# A nanobody against a NADAR family protein

Our target is a NADAR family protein from Oscillatoria sp. FACHB-1406, possibly a single domain of it.

Target sequence: MNIKNASIVDKVELYFYKQFTFFVDYTSPFSQWYIVPFTLNGITYNCAEQFMMYQKALLFGDLQTAKKIIAAKHPQQHQELGRMVQNFDSTIWSQYCQQIVYRGNKEKFSQHEHLLDLLLKTRGTLLVEAYRHDRKWSVGLDRNDPKIFDISQWPGKNWMGLILTKLREDLM

Starting nanobody, numbered sequentially like the target: EVQLVESGGGQVETGGSLRLSCQASGSTFIPYYMAWFRQRPGKEREFVATILDDPSLATYGSSVKGRFTISRDNAKSTVYLQMNSLKPEDTAVYYCYADYNKGDSWGQGTQVTVSS

This is the structural model for those sequences.
Amino acid sequence: MNIKNASIVDKVELYFYKQFTFFVDYTSPFSQWYIVPFTLNGITYNCAEQFMMYQKALLFGDLQTAKKIIAAKHPQQHQELGRMVQNFDSTIWSQYCQQIVYRGNKEKFSQHEHLLDLLLKTRGTLLVEAYRHDRKWSVGLDRNDPKIFDISQWPGKNWMGLILTKLREDLM
Amino acid sequence: EVQLVESGGGQVETGGSLRLSCQASGSTFIPYYMAWFRQRPGKEREFVATILDDPSLATYGSSVKGRFTISRDNAKSTVYLQMNSLKPEDTAVYYCYADYNKGDSWGQGTQVTVSS
Repeated sequence: MNIKNASIVDKVELYFYKQFTFFVDYTSPFSQWYIVPFTLNGITYNCAEQFMMYQKALLFGDLQTAKKIIAAKHPQQHQELGRMVQNFDSTIWSQYCQQIVYRGNKEKFSQHEHLLDLLLKTRGTLLVEAYRHDRKWSVGLDRNDPKIFDISQWPGKNWMGLILTKLREDLM
Repeated sequence: EVQLVESGGGQVETGGSLRLSCQASGSTFIPYYMAWFRQRPGKEREFVATILDDPSLATYGSSVKGRFTISRDNAKSTVYLQMNSLKPEDTAVYYCYADYNKGDSWGQGTQVTVSS
């Protein structure tokens, strides 16, 4: 077990939060698909999804896919290319994916004063990604589902929301 | 212009150990991504190990996991590959790879030969 890969989402205390900030899709600044440039180590990414999928390809030594991801302009292409990463190992990915998502969002929000302000204005709430078809990164519910207001009824883990909530707390 | 120079290759018996080094020169920047690949006789180049700018982010190809360890020394702009419990099937030319955001670079390779 690699102690340096401790879970980011486990550091968020869910019962502290009485209110939620929901985001649904690419139109929200909190989405991985929101187009906004940010730079890390001299590489400029056009959205957090591009960063995430580029890191995934590099993590598994798939240099050809990594080059295609950096060249692709749209988050849908980044996601599709990420599904094609050669030598993918879900156990290894699970150890690092939360840290990778956190790193990309830290740069995204830190490099854009307006976006950082939007994140900080959610203080006191838990961020929640409302997407029916993802039970890991999202809550697994549509925004209009009344169950979305009751954490005990969420079919999904909301890792995306938890990571952004942790990031907000770290940047305050 | 970044150049990568591998060293530490050679001949060793089955079960032996070698330590490869790859030093980057011609750049003041620490490489973002460093990796080892190898090309076995008659095979395509294959992934061996990688280490990201966070040294805790290291992965290995399945055939070398548990036997090889990648590490980096950013002060020396150097990546290492410690190869233990070597097998004849590890015989290959080992290539260092680095990515510096404005391009990438490959070393010329170092031969590792593991005799039975």

Every structure and every effect on binding here is computed, not measured.

## D99L

If we test D99L, it should come out far ahead of the starting design in predicted binding. In the binder's CDR3, aspartate hydrogen-bonds to target Y54, whereas leucine packs against the helical target residue L58. Binder L52 also settles against target L59 and Y96, although binder Y32, Y33 and T50 give up some contacts.

A plausible reading is that a hydrocarbon side chain suits this greasy spot better than a charge, which is costly to strip of water. This variant becomes the incumbent, our best design so far.

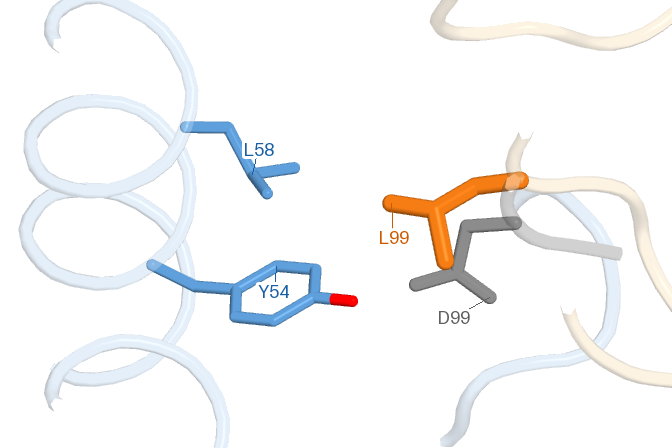
D99L beside target Y54 and L58, with the old side chain gray, the new one orange and target residues blue. Dashes in these pictures mark polar contacts in a single prediction; the text follows the consensus of the predictions, so the two can differ.

## Y33D and N101D

So, this variant versus the incumbent: it is predicted to bind far more weakly. Binder Y33, in CDR1, lies against target L58 and hydrogen-bonds to its backbone, while binder N101 only grazes target loop residues N41 and G42. With both aspartates in, no reliable complex emerges. Trading a packed ring for a charge may be costly, but we cannot separate the swaps.

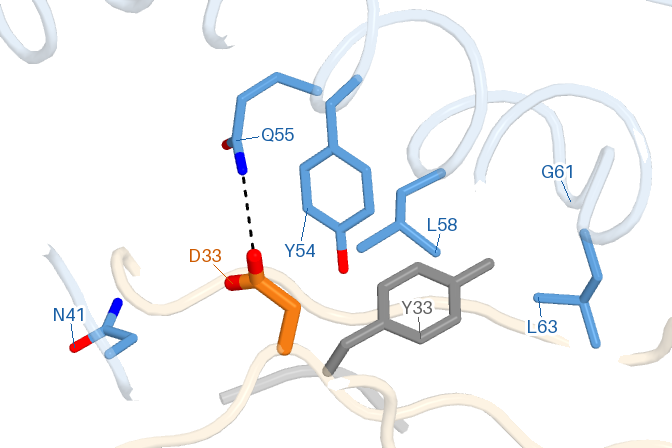
Y33D with target Y54, L58 and L63.

## Y32I and L99V

Predicted affinity after Y32I and L99V is sharply reduced. At CDR1 position 32, isoleucine keeps tyrosine's contacts with target N41 and I43 and adds Y54. But valine at 99 loses target L58 and merely brushes Y54, perhaps for lack of reach. The binder shifts, bringing its F29 and I30 onto the target's N41 loop while its framework residues F37 and F47 lose target G61 and F60, respectively.

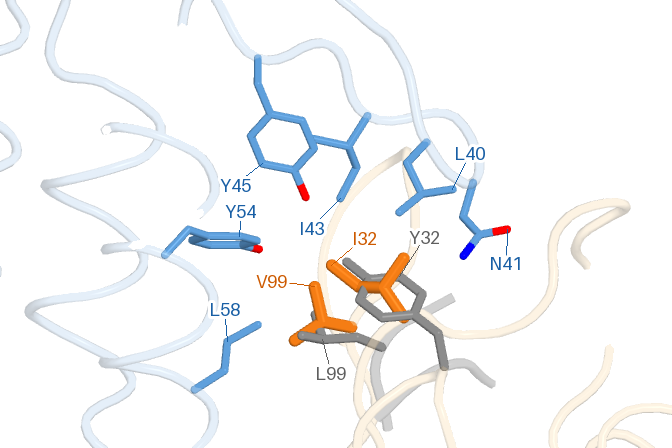
Y32I and L99V with target N41, I43, Y54 and L58.

## Y33H and Y97W

Our annotation for this pair is much worse predicted binding. Yet histidine keeps both of tyrosine's interactions with target L58, and tryptophan in CDR3 still rests on target L63. The visible loss is elsewhere, as binder L99 comes off target L58. Different ring sizes may disturb the neighboring packing, though the contacts hardly explain so large a drop.

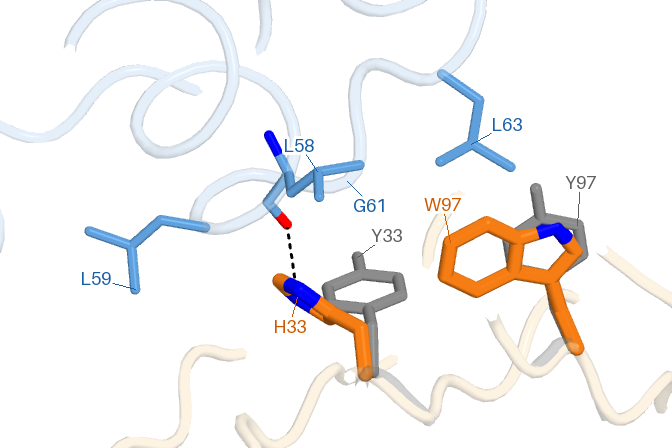
Y33H and Y97W with target L58, L59, G61 and L63.

## L52F and Y100F

Incorporating L52F and Y100F is expected to leave affinity about the same. In CDR2, leucine contacts target L59 and Y96, while phenylalanine contacts target L58 and L59. Binder S56 gains a backbone hydrogen bond to target Y96. Position 100 goes from no steady contact to grazing target N41. This looks like an even trade, and the incumbent stays.

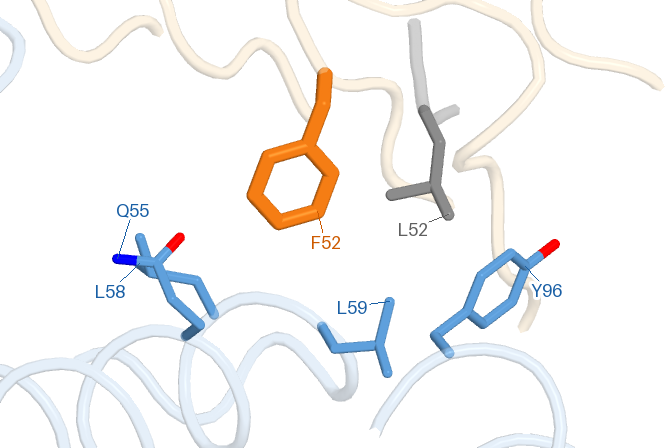
L52F with target L58, L59 and Y96.

## Y32I and Y97M

Put to the test, this variant should fall far behind the incumbent in predicted binding. It removes two binder rings, one against target N41 and I43, the other against target L63, and the modelled placement becomes uncertain. Aliphatic side chains may replace those broad surfaces poorly, but either swap could be responsible.

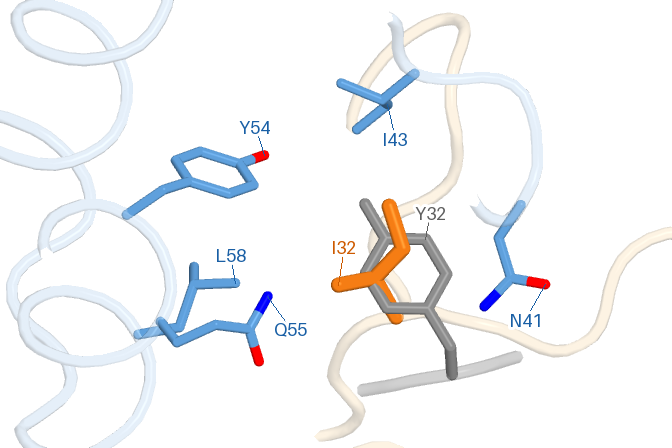
Y32I with target N41, I43, Y54 and L58.

## L57Y and D104E

So how does this variant compare with the incumbent? It is predicted to bind tighter. In CDR2, tyrosine keeps leucine's contact with target Y96 and adds target L59. In CDR3, D104 has no steady partner in the incumbent, whereas glutamate forms a salt bridge with target K67, plausibly helped by its extra methylene. Binder P55 picks up target Q99, and binder L52 lets go of target Y96.

We cannot divide the credit, and both swaps enter the new incumbent.

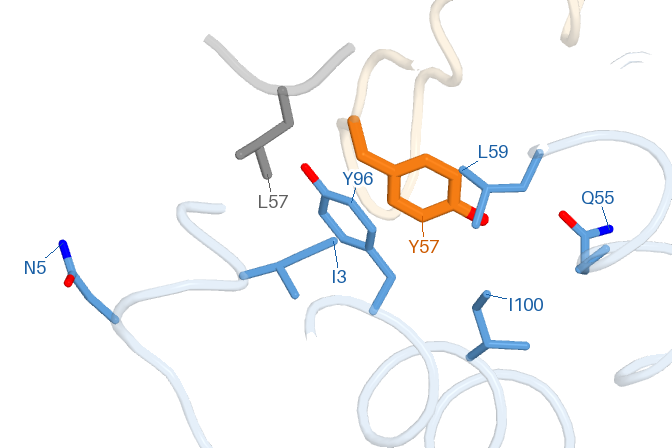
L57Y with target L59, Y96 and I100.

## Y33V

Modelled affinity after Y33V is greatly reduced, and no convincing binding arrangement remains. Here we have one swap alone, so we can pin the loss on position 33. Valine is hydrophobic, but it is short and has no hydroxyl. It probably cannot reproduce tyrosine's combination of covering target L58 and hydrogen-bonding to its backbone.

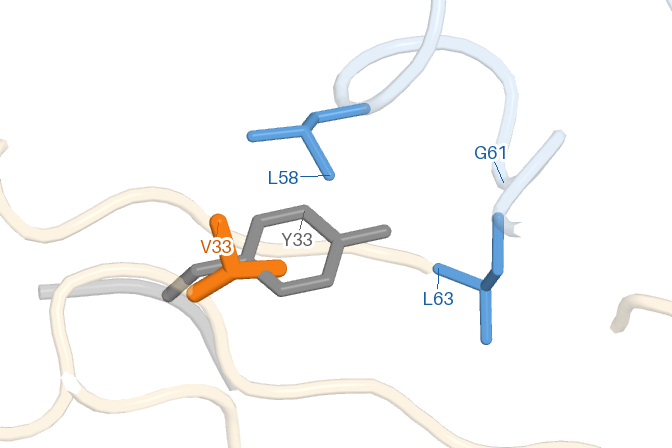
Y33V with target L58, G61 and L63.

## S56M and T59F

We annotate these CDR2 swaps as making no real difference to predicted binding. Position 56 only skims the target, as serine or methionine. Binder T59 packs against target L59 and hydrogen-bonds to its backbone; phenylalanine instead reaches target F60, N87 and I92.

Binder Y57 takes over that hydrogen bond and adds target I92. Meanwhile, binder P55 leaves target Q99, and binder K65 loses its salt bridge with target D89. Gains and losses seem to cancel, so we keep the incumbent.

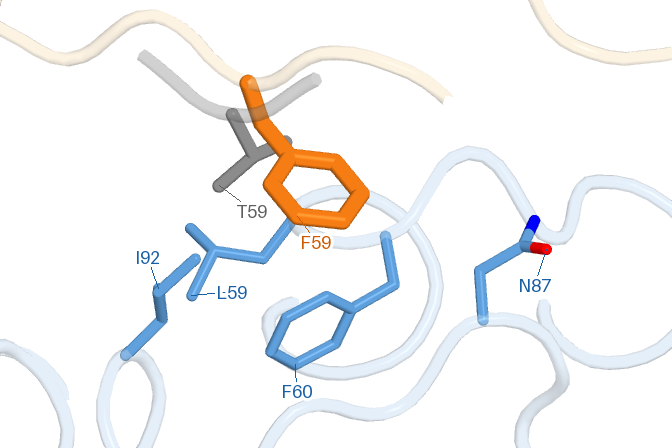
T59F with target L59, F60, N87 and I92.

## T59R and Y97M

Incorporating T59R and Y97M is predicted to cut affinity steeply. We give up threonine's hold on target L59 and tyrosine's on target L63, and the complex cannot be modelled with confidence. Arginine may sit badly on this hydrophobic stretch, but Y97M has now appeared in two heavy losses, so it is a suspect too.

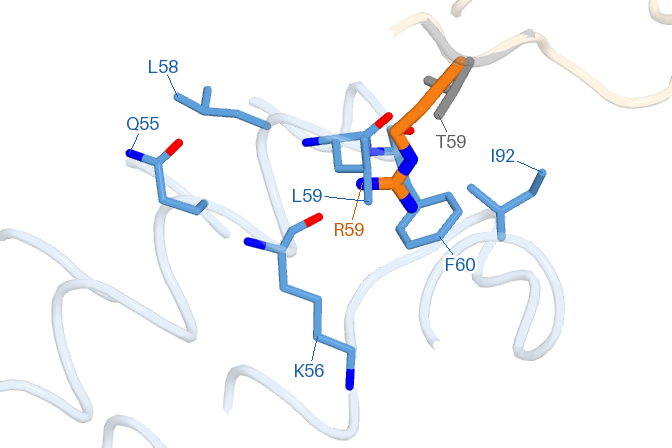
T59R, laid onto the earlier design's pose, with target L58, L59, F60 and I92.

## Y33S and T59V

If tested, this pair should trail the incumbent badly in predicted binding. The original side chains hydrogen-bond to the backbone of target L58 and L59, and the variant finds no dependable docking position. Serine is probably too short to stand in for tyrosine, and valine copies threonine's shape without its hydroxyl. Given Y33V, the change at 33 might suffice.

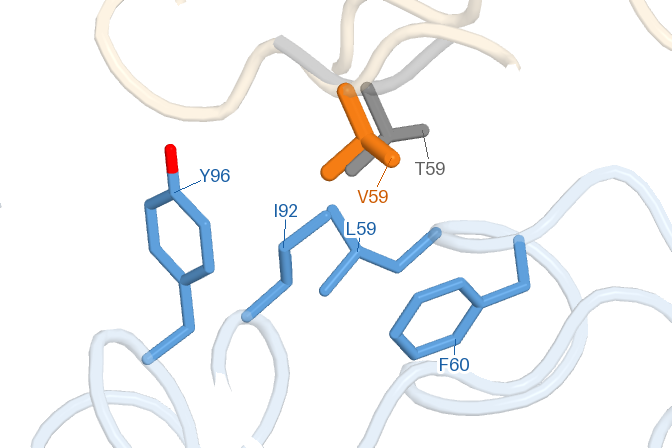
T59V with target L59, F60, I92 and Y96.

## Y33P and N101G

Against the incumbent, then, this variant is computed to bind much more weakly. Proline still touches target L58 but loses the hydrogen bond. Position 101 trades asparagine's packing on target N41 for glycine's faint contact with target I43, Y54 and I70. The binder repositions: its T50 now bonds to the backbone of target L58, while its Y32, P55 and Y57 shed contacts. That substitute bond apparently does not compensate.

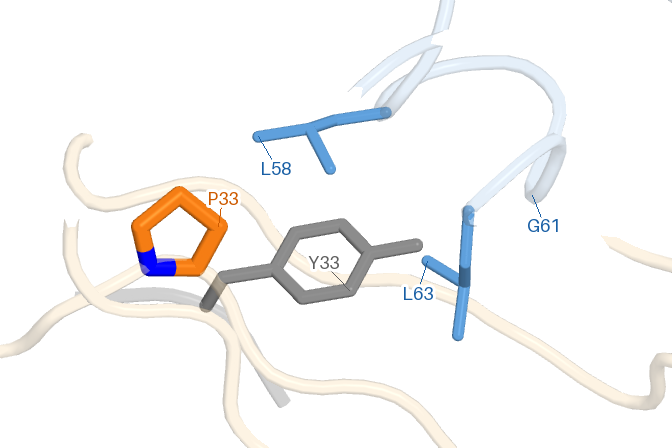
Y33P with target L58, G61 and L63.

## P55G and E104M

Expected affinity after P55G and E104M is far lower. Binder P55 rests against target I3 and Q99, and binder E104 pairs with target K67; without them, the predicted complex is unreliable. Glycine may loosen CDR2, and neutral methionine cannot form a salt bridge. We cannot tell which matters more.

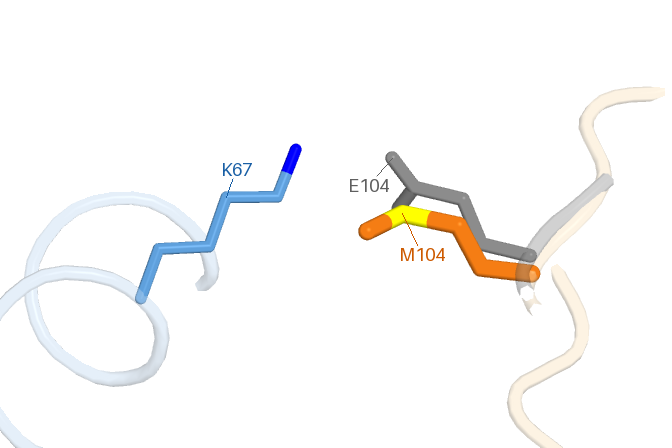
E104M, laid onto the earlier design's pose, with target K67.

## Y32E

The annotation for Y32E is that it makes predicted binding far worse. The binder's tyrosine lies against target N41, and this single swap leaves no trustworthy binding mode. I infer that a flexible, charged chain is a poor substitute for the ring, whether in meeting the target or in shaping CDR1.

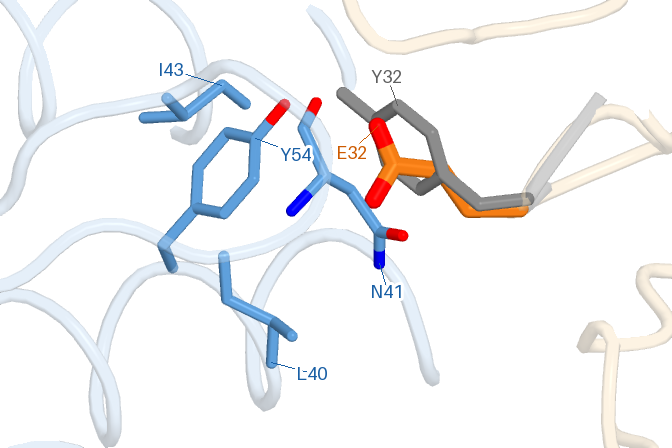
Y32E, laid onto the earlier design's pose, with target N41, I43 and Y54.

## Y57L and N101G

Incorporating Y57L and N101G is predicted to boost affinity. The restored leucine keeps target Y96 but gives up target L59, and binder L52 regains target Y96. Glycine replaces asparagine's packing on target N41 with light touches on N41, G42 and I43.

The contacts do not clearly explain the gain; glycine may let CDR3 settle more comfortably. This is our new incumbent. It suggests that tyrosine at 57 is dispensable, and that the earlier loss with N101G owes more to Y33P.

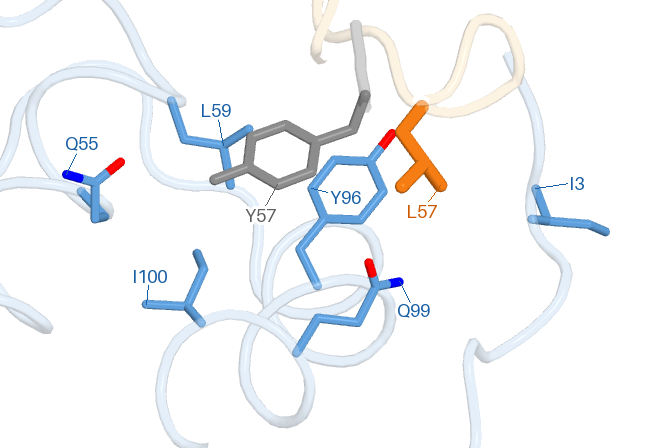
Y57L with target L59, Y96 and I100.

## L52F and S56N

If we try this pair, it should finish about level with the incumbent in predicted binding. Phenylalanine again keeps target L59 and exchanges target Y96 for L58, while binder L57 picks up target L59. Position 56 stays peripheral, moving from the edge of target Y96 to that of I3. Either hydrophobic residue seems acceptable at 52, and the incumbent stands.

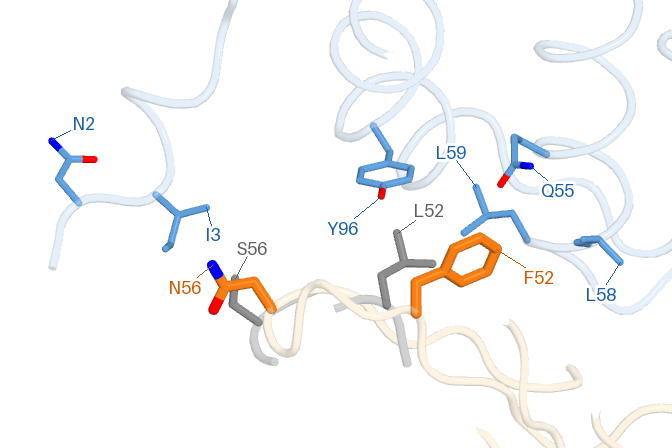
L52F and S56N with target I3, L58, L59 and Y96.

## Y33V and L99Y

So, this variant versus the incumbent: predicted binding is far weaker. Both original binder residues pack against target L58, and their replacements yield no well-defined complex. Moving a tyrosine from 33 to 99 brings no rescue. Since Y33V is already damaging alone, we learn little about L99Y itself.

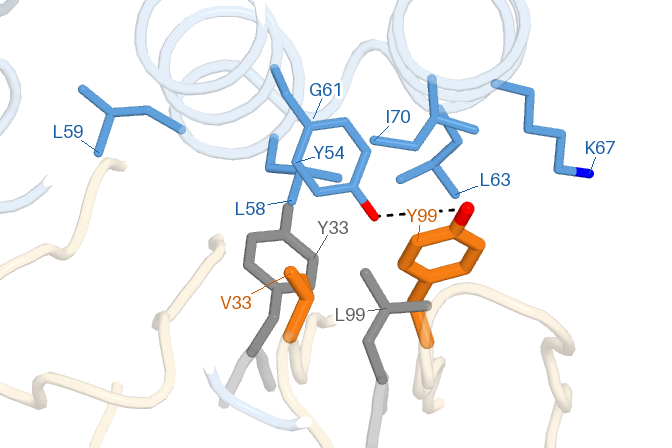
L99Y and Y33V with target Y54, L58, L63 and K67.

## Y97D and K102R

Computed affinity after these CDR3 swaps is heavily reduced. Arginine packs against the target strand residue I43, which lysine only grazes, but aspartate all but loses tyrosine's contact with target L63. Binder Y32 and Y33 gain some packing, yet Y33 loses its hydrogen bond to the backbone of target L58, and binder F37 leaves target G61 and L63. A charge beside that hydrophobic cluster is the likelier culprit, though it is not tested alone.

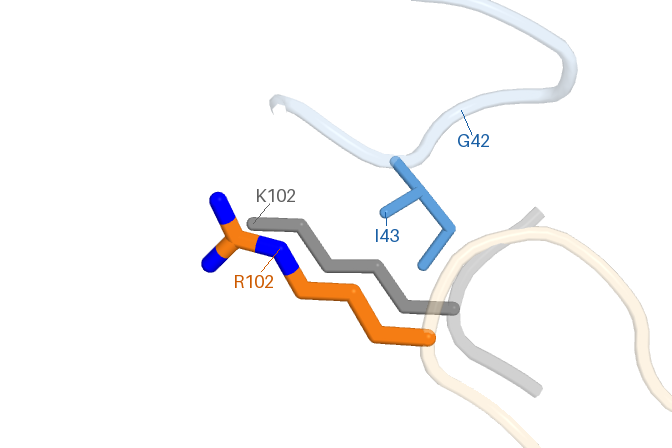
K102R with target G42 and I43.

## The resulting design

The best design overall carries D99L, N101G and D104E, with position 57 back at leucine. It is predicted to bind far better than the start, with a confidently modelled interface.

Final sequence: EVQLVESGGGQVETGGSLRLSCQASGSTFIPYYMAWFRQRPGKEREFVATILDDPSLATYGSSVKGRFTISRDNAKSTVYLQMNSLKPEDTAVYYCYALYGKGESWGQGTQVTVSS

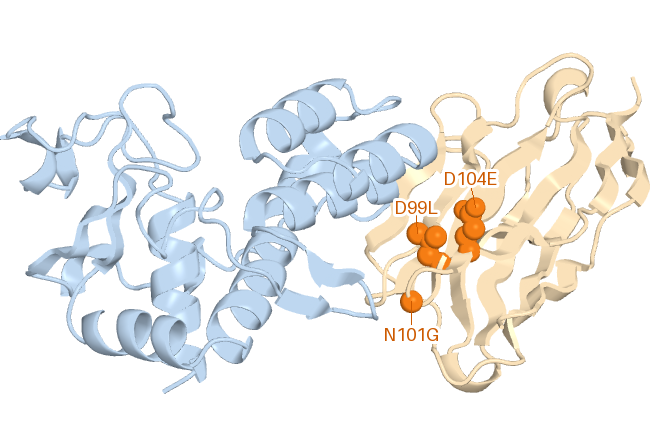
The whole final complex, with the target pale blue, the binder pale orange and side chains that differ from the start as orange spheres.

## What this target wants

The predictions favor hydrophobic coverage of target L58, L59, F60 and L63, secured by hydrogen bonds to the backbone. On the binder, that means leucine rather than aspartate at 99, and tyrosine at 33 to pack and bond at target L58. Binder Y97, F37 and W106 cover target L63, F47 meets target F60 and G61, and Y32 lies against target N41 while hydrogen-bonding to Y54.

CDR2 appears more forgiving. Leucine or phenylalanine serves at 52, leucine or tyrosine at 57, and several side chains at 56. Binder T59 bonds to the backbone of target L59, and phenylalanine is tolerated there in a variant where binder Y57 supplies that bond.

The favored design also has glycine at 101 and pairs its charges, binder E104 with target K67 and binder K65 with target D89, though none of these is tested alone. The predictions argue against replacing binder Y32 or Y33 and, less directly, against replacing Y97, shortening L99 or putting charges on the hydrophobic patch.